# A nanobody against a TACK group thioredoxin

The nanobody covers a patch of a thioredoxin from the TACK group, where an exposed strand lies beside a loop bearing an acidic and an aromatic side chain. All structures and binding effects here are computed predictions, not experimental measurements.

Target sequence: MNPDEVGELVRNRDYVVLDCWAPWCAPCHVLGAMLRDLAPKYPEITFARINVQRYPEFQERMEIFGLPTLLAWRKGKLVLRMPGVPDWRTLRSTLDDLVTGE

Starting nanobody: QVQLQESGGGLVQAGGSLRLSCAASGTTSRIANMGWYRQAPGKERELVAGIDNVGSTEYADSVKSRFTISRDNAKNTVYLQMNSLKPEDTAVYYCAALTSWRPSKKYWGQGTQVTVSS

Predicted complex (target, then binder):
């Protein structure tokens, strides 16, 4: 996705989870696979991906200092910034908290 | 709920070195990113160096190879080692912290002056 499309999702969807990645980033593919496997359990969440190598202005604006980084919004408000690849239990609890939090 | 306190600024001759420190206090368990920004008179504040909680770093091109950011997660403290300083590095240096969860927010220190004389 491009940055404008991300902005549209954030504005119009209750929960957005954004996987920030680049082709050179091997751990990024691990997080991407984990999110793909978990997505069916969270129909409330809009899952998206952005290649920040293509959009360095987005990486700078969002202050992403390393990859992968997971960002999440609830009703247009940024509520999660998670660098690195979490274990499965942490990722599941994080997504659960996103949909049950205020 | 996060307070940041910078130290280590001052006056130094070109070619010299300084080490900045920034200690975080308050609700620090959720800090994901910490970084140093600088603002010279008449210019916008810019990222100098950033580090996340898994150790990945980002540097402005103008300071690459001369500056090194490091982080002590146990002390919630970030350091900026500044070598080979130039007059162009003269600015107020600000520490920032970005929290990871509920909400992800950004906090700023009050800044420390770095002046590099030629």
């Amino acid at each position: 996705m491009n940055p404008d499309e991300v902005g549209e999702l954030v504005r119009n969807r209750d929960y957005v989870v954004l996987d920030c990645w680049a082709p050179w980033c091997a751990p990024c593919h691990v997080l991407g696979a984990m999110l793909r496997d978990l997505a069916p359990k969270y129909p409330e969440i809009t899952f998206a991906r952005i290649n920040v190598q293509r959009y360095p202005e987005f990486q700078e604006r969002m202050e992403i200092f390393g990859l992968p980084t997971l960002l999440a919004w609830r009703k247009g408000k940024l509520v999660l910034r998670m660098p690195g690849v979490p274990d499965w239990r942490t990722l599941r609890s994080t997504l659960d908290d996103l949909v049950t939090g205020e | 709920q996060v307070q940041l306190q910078e130290s280590g600024g001052g006056l130094v001759q070109a070619g010299g070195s300084l080490r900045l420190s920034c200690a975080a206090s308050g609700t620090t368990s959720r800090i994901a990113n910490m970084g140093w920004y600088r603002q010279a008179p008449g210019k916008e504040r810019e990222l100098v160096a950033g580090i996340d909680n898994v150790g990945s770093t980002e540097y402005a091109d103008s300071v690459k190879s001369r500056f090194t950011i490091s982080r002590d997660n146990a002390k919630n403290t970030v350091y900026l080692q500044m070598n080979s300083l130039k007059p162009e590095d003269t600015a107020v240096y600000y520490c920032a912290a970005l929290t990871s969860w509920r909400p992800s927010k950004k906090y700023w220190g009050q800044g420390t002056q770095v002046t590099v004389s030629s």

Numbering runs sequentially along each chain, without an antibody scheme. The binder's CDR3 follows the target strand, L78 to R81, while CDR1, CDR2 and the framework gather around target E63, F65 and P83. Each variant is compared with the baseline, the best design so far, and all substitutions are in the binder.

## CDR3 and the strand

L98→Y/S104→V is predicted to weaken binding. Y98 adds a hydrogen bond to target E63, and V104 extends the serine's packing from target L78 to V79 and L80. However, binder R102 loses its backbone hydrogen bond to V79, and binder W101 leaves target V79 and D97. The local gains may come at the expense of the intervening loop.

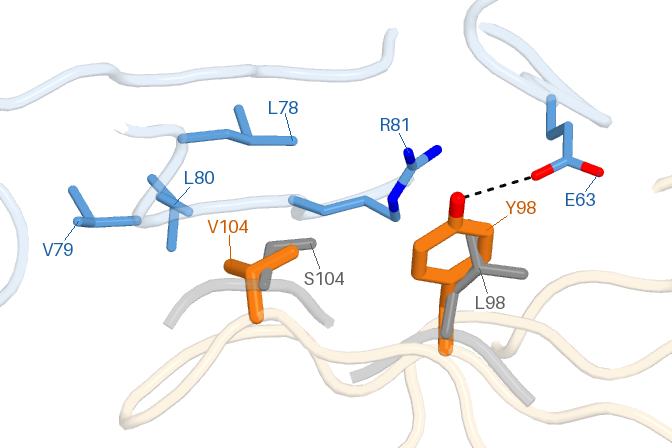
L98→Y/S104→V beside target E63 and L78 to R81, with old side chains gray, new ones orange and target residues blue. Throughout, dashed lines are the polar contacts of just the one model drawn; the text goes by what most predictions agree on, which may be fewer bonds.

## CDR1 and CDR2 around F65

N33→I/N53→D is predicted to weaken binding greatly, and no reliable pose emerges. In the baseline, binder N33 hydrogen-bonds to the target's E63 backbone and rests on F65, while binder N53 only grazes P83. Isoleucine cannot make that bond, but the effects of the two substitutions cannot be separated.

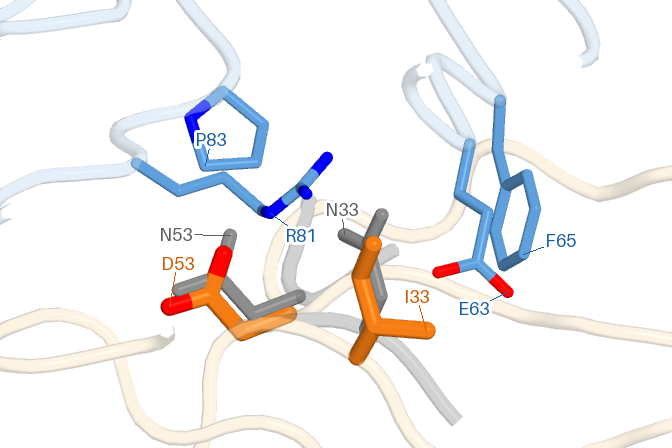
N33→I/N53→D near target E63, F65 and P83.

With N53→D/S56→A, the model again gives weaker binding. Both positions stay marginal, 53 near target P83 and 56 near F65 and G66. Binder P103 gains packing on target L80 and R81, and binder L98 loses E63. These distant shifts offer no clear explanation.

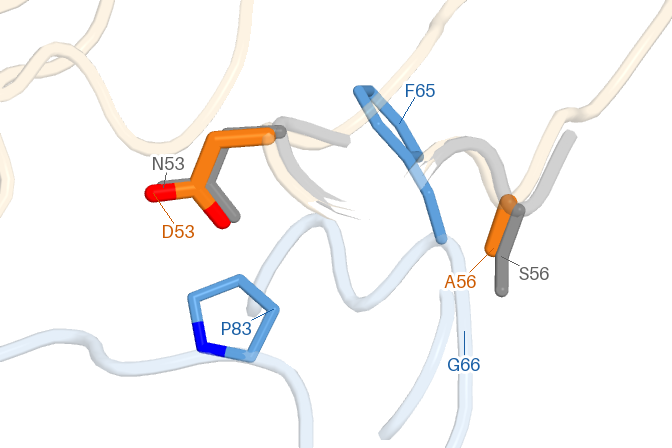
N53→D/S56→A near target F65, G66 and P83.

A large loss of predicted binding follows G50→L/S104→E, with no dependable pose. Binder G50 lies just within reach of target F65, where leucine may lack room. Glutamate at 104 would put a charge against the nonpolar target L78.

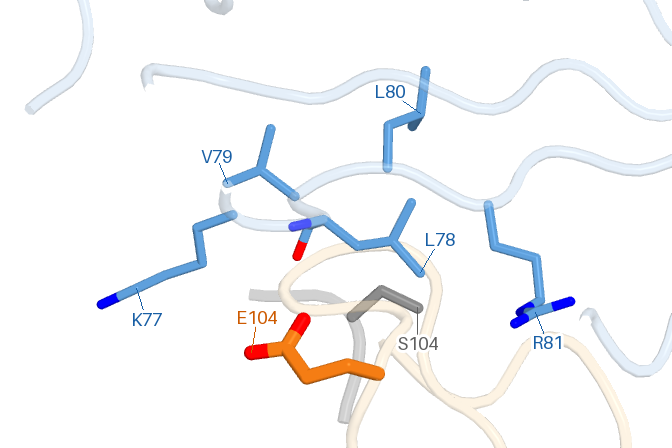
S104→E overlaid on the earlier pose, beside target K77 to R81.

N33→G/S100→G is also predicted to weaken binding sharply, leaving the pose unresolved. Position 33 gives up the side chain that meets target E63 and F65. Binder S100 bonds to target R81 through its backbone, which glycine could still do. Two glycines may loosen the loops, though that is speculation.

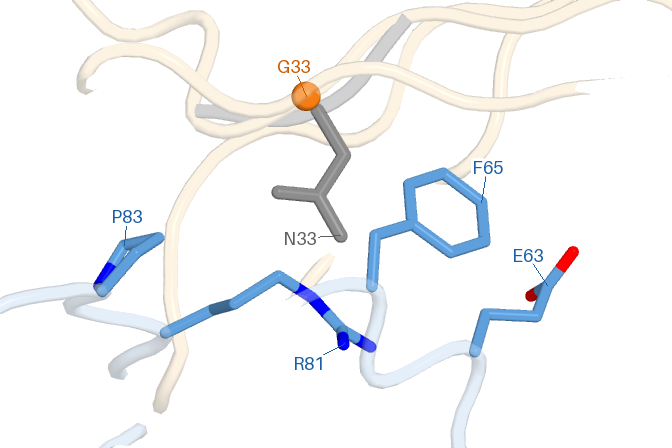
N33→G overlaid on the earlier pose, near target E63, F65 and P83.

## Position 52 beside P83

For D52→H/R102→Y, predicted binding is far weaker and the complex cannot be placed with confidence. Binder D52 packs against target P83, and binder R102 pairs its backbone with V79. Both become rings, changing shape and charge at two separate parts of the interface.

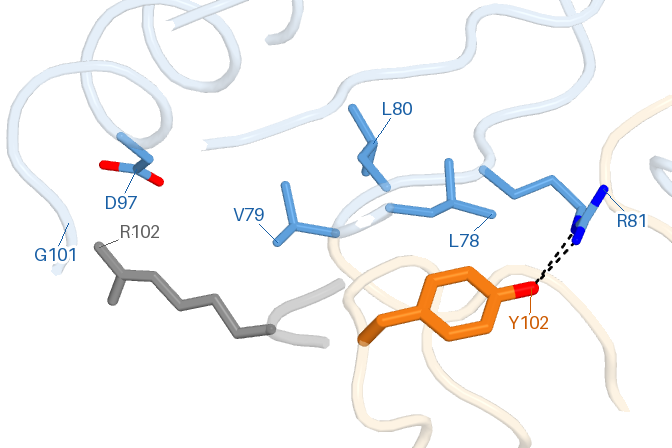
R102→Y beside target L78 to R81 and D97.

D52→M/W101→M likewise brings a steep predicted loss and no trustworthy pose. Besides replacing the aspartate next to target P83, it removes the broad indole that covers target V79, L80, D97 and L98. A thin, flexible methionine may substitute poorly at either site.

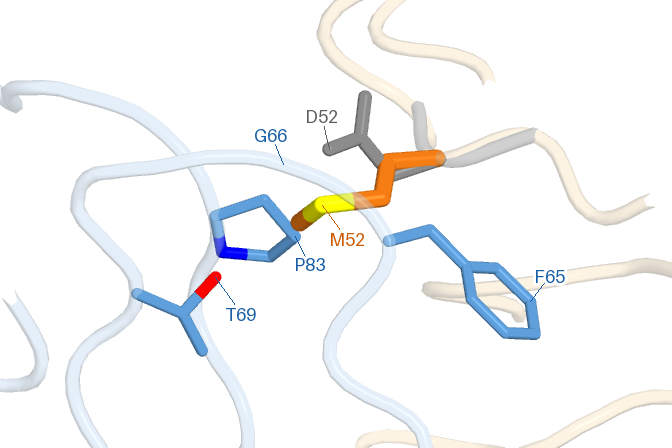
D52→M overlaid on the earlier pose, near target F65, G66 and P83.

Modelled binding falls heavily with D52→V/P103→K too, again without a settled pose. Binder P103 only brushes target L78 and V79, but its ring may constrain CDR3. The recurring loss of D52 suggests that its short polar side chain matters, although it never changes alone.

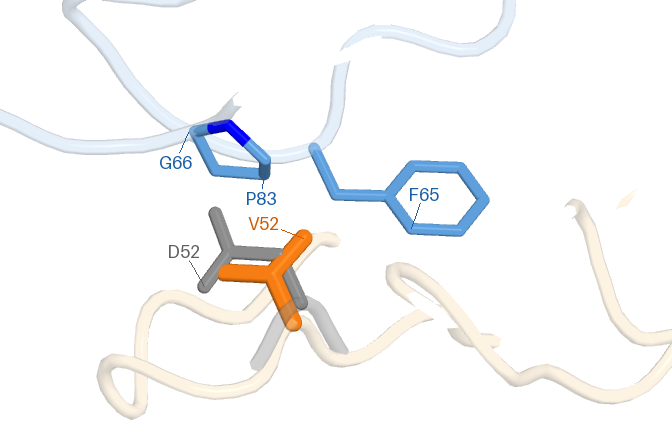
D52→V overlaid on the earlier pose, near target F65, G66 and P83.

## The loop from E63 to G66 and its borders

S56→G/E58→F is predicted to strengthen binding and becomes the baseline. Binder E58 packs only on target F65, whereas F58 also reaches E60. G56 remains peripheral, but neighboring T57 gains a backbone hydrogen bond with target F65, and binder Y37 now packs on E63. An aromatic ring plausibly suits this acidic, aromatic patch better than a carboxylate, and glycine may help the backbone settle. Neither effect is isolated.

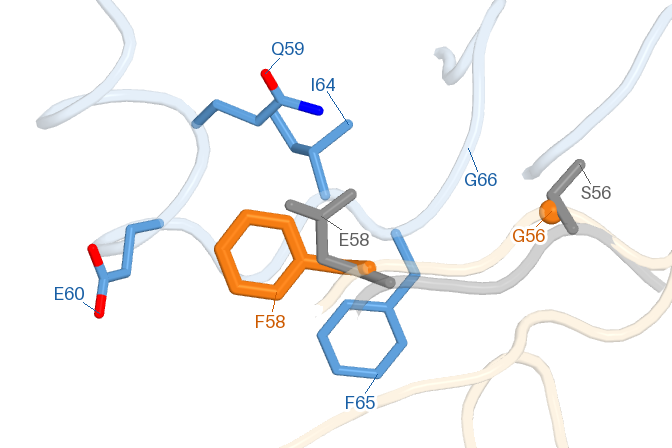
S56→G/E58→F beside target Q59, E60, F65 and G66.

Against this baseline, N33→T/K106→Y is predicted to weaken binding severely, with no credible pose. Tyrosine cannot preserve the salt bridge from binder K106 to target E63, and threonine may not reproduce N33's bond to the E63 backbone. Both changes therefore threaten the hold on one target residue.

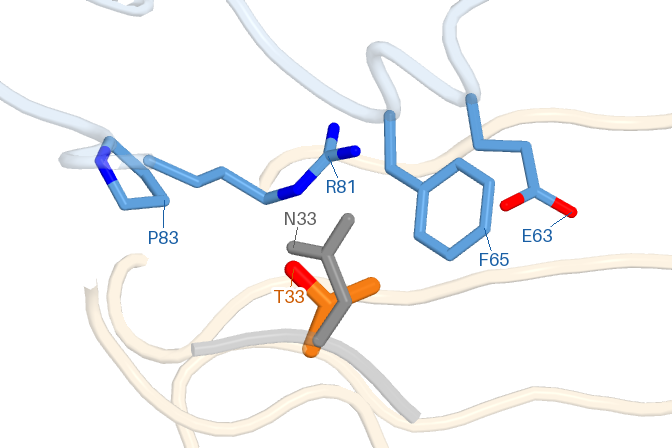
N33→T overlaid on the earlier pose, near target E63, F65 and P83.

N33→H/I51→R lowers predicted binding. H33 packs on target E63, F65 and R81 but lacks the asparagine's hydrogen bond, and R51 is as marginal to F65 as the isoleucine it replaces. Binder L47 gains contact with E63, while binder A32 and N53 lose target P83. The larger ring may nudge these loops out of place.

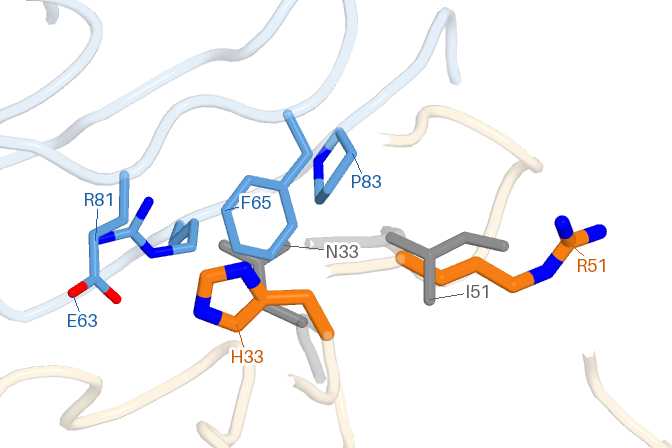
N33→H/I51→R near target E63, F65, R81 and P83.

The prediction for A32→N/G50→S is much weaker binding, with no convincing pose. Binder A32 fits against target R81 and P83, and G50 sits at the edge of F65. Both replacements are larger and more polar, so crowding or poorly satisfied polar groups could be responsible.

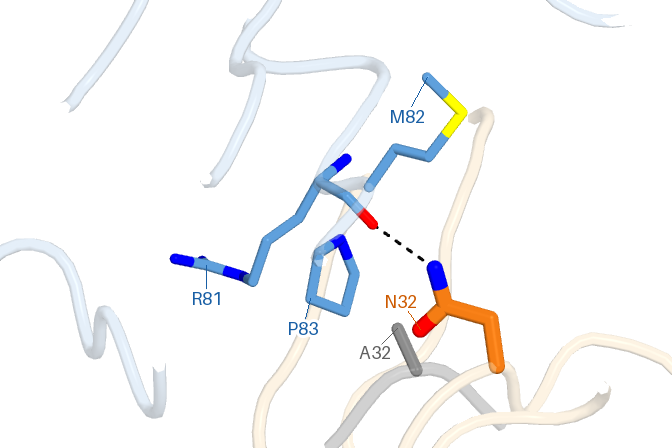
A32→N beside target R81, M82 and P83.

D52→L/R102→H is predicted to weaken binding drastically, and its pose is uncertain. In the current baseline, binder D52 hydrogen-bonds to the target's G66 backbone as well as packing on P83. Leucine is similar in size but cannot supply that bond. Histidine simultaneously replaces the arginine whose backbone pairs with target V79.

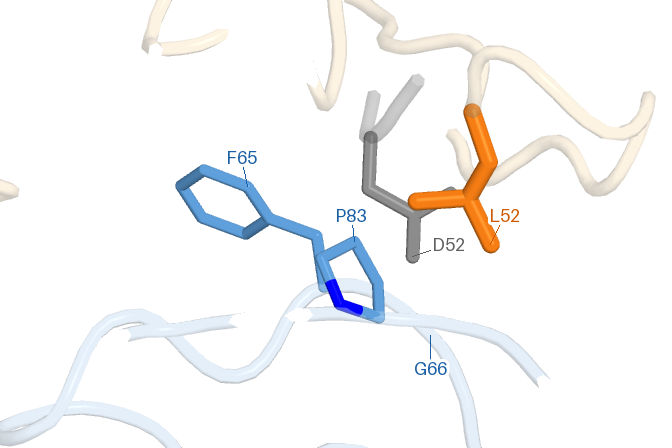
D52→L near target F65, G66 and P83.

## CDR3 from the strand to the helix

T57→R/S104→N leaves predicted binding essentially unchanged, so the baseline stays. R57 keeps the bond to target F65, as befits a contact made through the backbone. N104 packs on target L78, which S104 now only skims, without evident benefit.

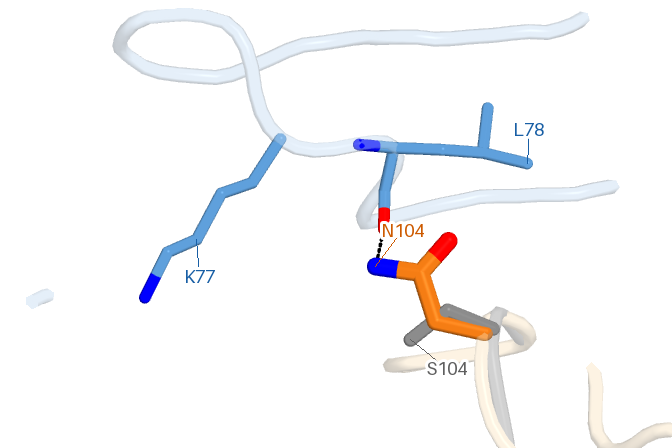
S104→N beside target K77 and L78.

S100→G/S104→L is predicted to strengthen binding, and both are carried forward. G100 retains the backbone bond to target R81, while L104 spreads across L78, V79, L80 and R81. Binder R102 loses its bond to V79, P103 loses packing there, and Y37 loses packing on target E63. Nonpolar coverage of the strand may outweigh these losses. The result also shows that G100 is tolerated, pointing to N33→G, or the pairing, in the earlier double-glycine variant.

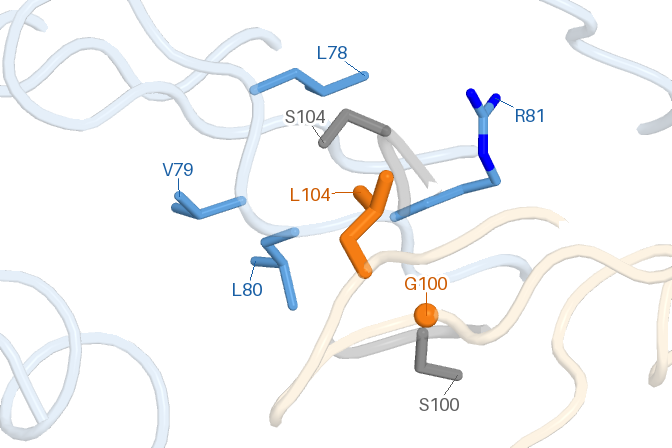
S100→G/S104→L beside target L78 to R81, with the old binder overlaid on the new pose.

N33→A/L104→V raises predicted binding further and becomes the baseline. A33 gives up the hydrogen bond to target E63 but still packs on F65, which binder L98 now reaches too. V104 keeps target L78, V79 and L80 and releases R81. Binder W101 loses target L80, T94 and D97, so the contacts do not readily explain the gain. The N33 bond is evidently dispensable here, and V104, earlier part of a weaker variant, can work in this setting.

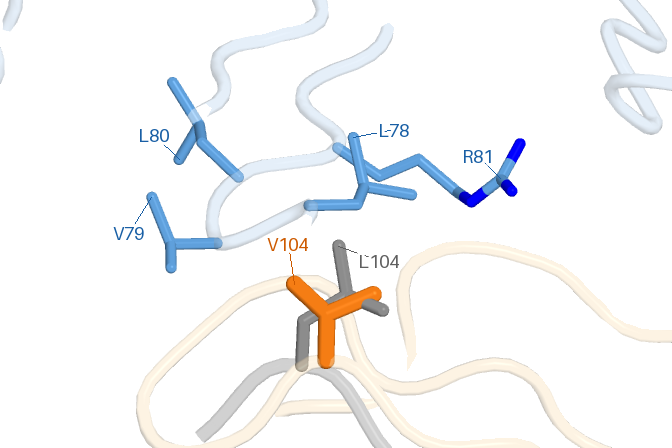
L104→V beside target L78 to R81.

G100→W/R102→Y is predicted to weaken binding by a wide margin. W100 keeps the backbone bond to target R81 and adds packing on L80. In the baseline, binder R102 forms a salt bridge with target D97 and a hydrogen bond to the target's E102 backbone. Y102 trades these for packing on target R74 and V79 and a backbone bond to V79. Binder W101 regains L80, T94 and D97, while binder F58 loses target Q59. Added aromatic packing seems a poor exchange for the arginine's polar contacts, though W100 may contribute to the loss.

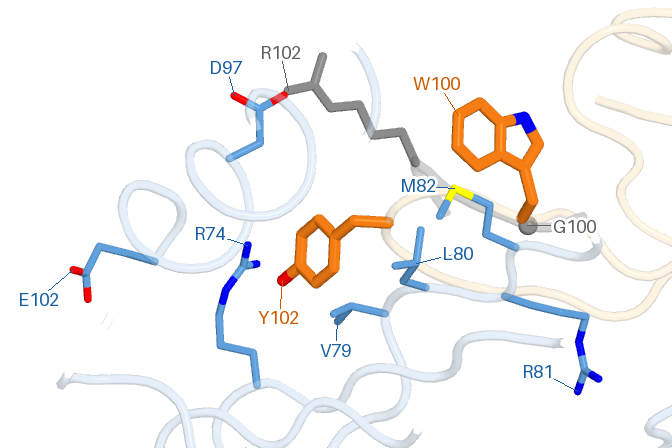
G100→W/R102→Y near target R74, V79, L80, R81, D97 and E102.

## The whole interface

The best design carries N33→A/S56→G/E58→F/S100→G/S104→V. It is predicted to bind far more strongly than the starting nanobody, with a confidently modelled interface.

Final nanobody: QVQLQESGGGLVQAGGSLRLSCAASGTTSRIAAMGWYRQAPGKERELVAGIDNVGGTFYADSVKSRFTISRDNAKNTVYLQMNSLKPEDTAVYYCAALTGWRPVKKYWGQGTQVTVSS

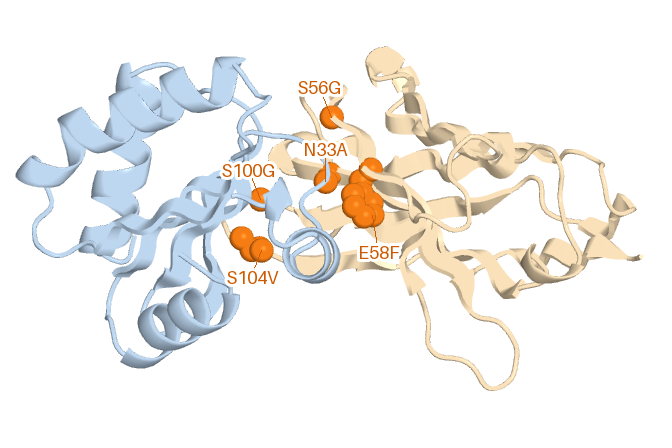
The final complex, with the target pale blue, the binder pale orange and side chains that differ from the start as orange spheres.

The predictions favor surrounding target F65 with nonpolar side chains: binder A33, L47, L98 and an aromatic F58, which also covers target Q59 and E60. Binder A32, N53 and V54 pack on target P83. Along the strand, they favor valine or leucine at binder 104. Binder 57 and 100 contribute backbone bonds to target F65 and R81, with glycine sufficient at 100.

The preferred polar anchors are binder Y37 and K106 on target E63, D52 on the G66 backbone, and R102 on D97 and the E102 backbone. Predicted binding falls in every variant that replaces D52, R102 or K106, enlarges A32 or G50, or puts anything but alanine in place of N33. Those changes are best avoided, bearing in mind that each comes paired with another substitution. Extra packing alone does not ensure stronger predicted binding.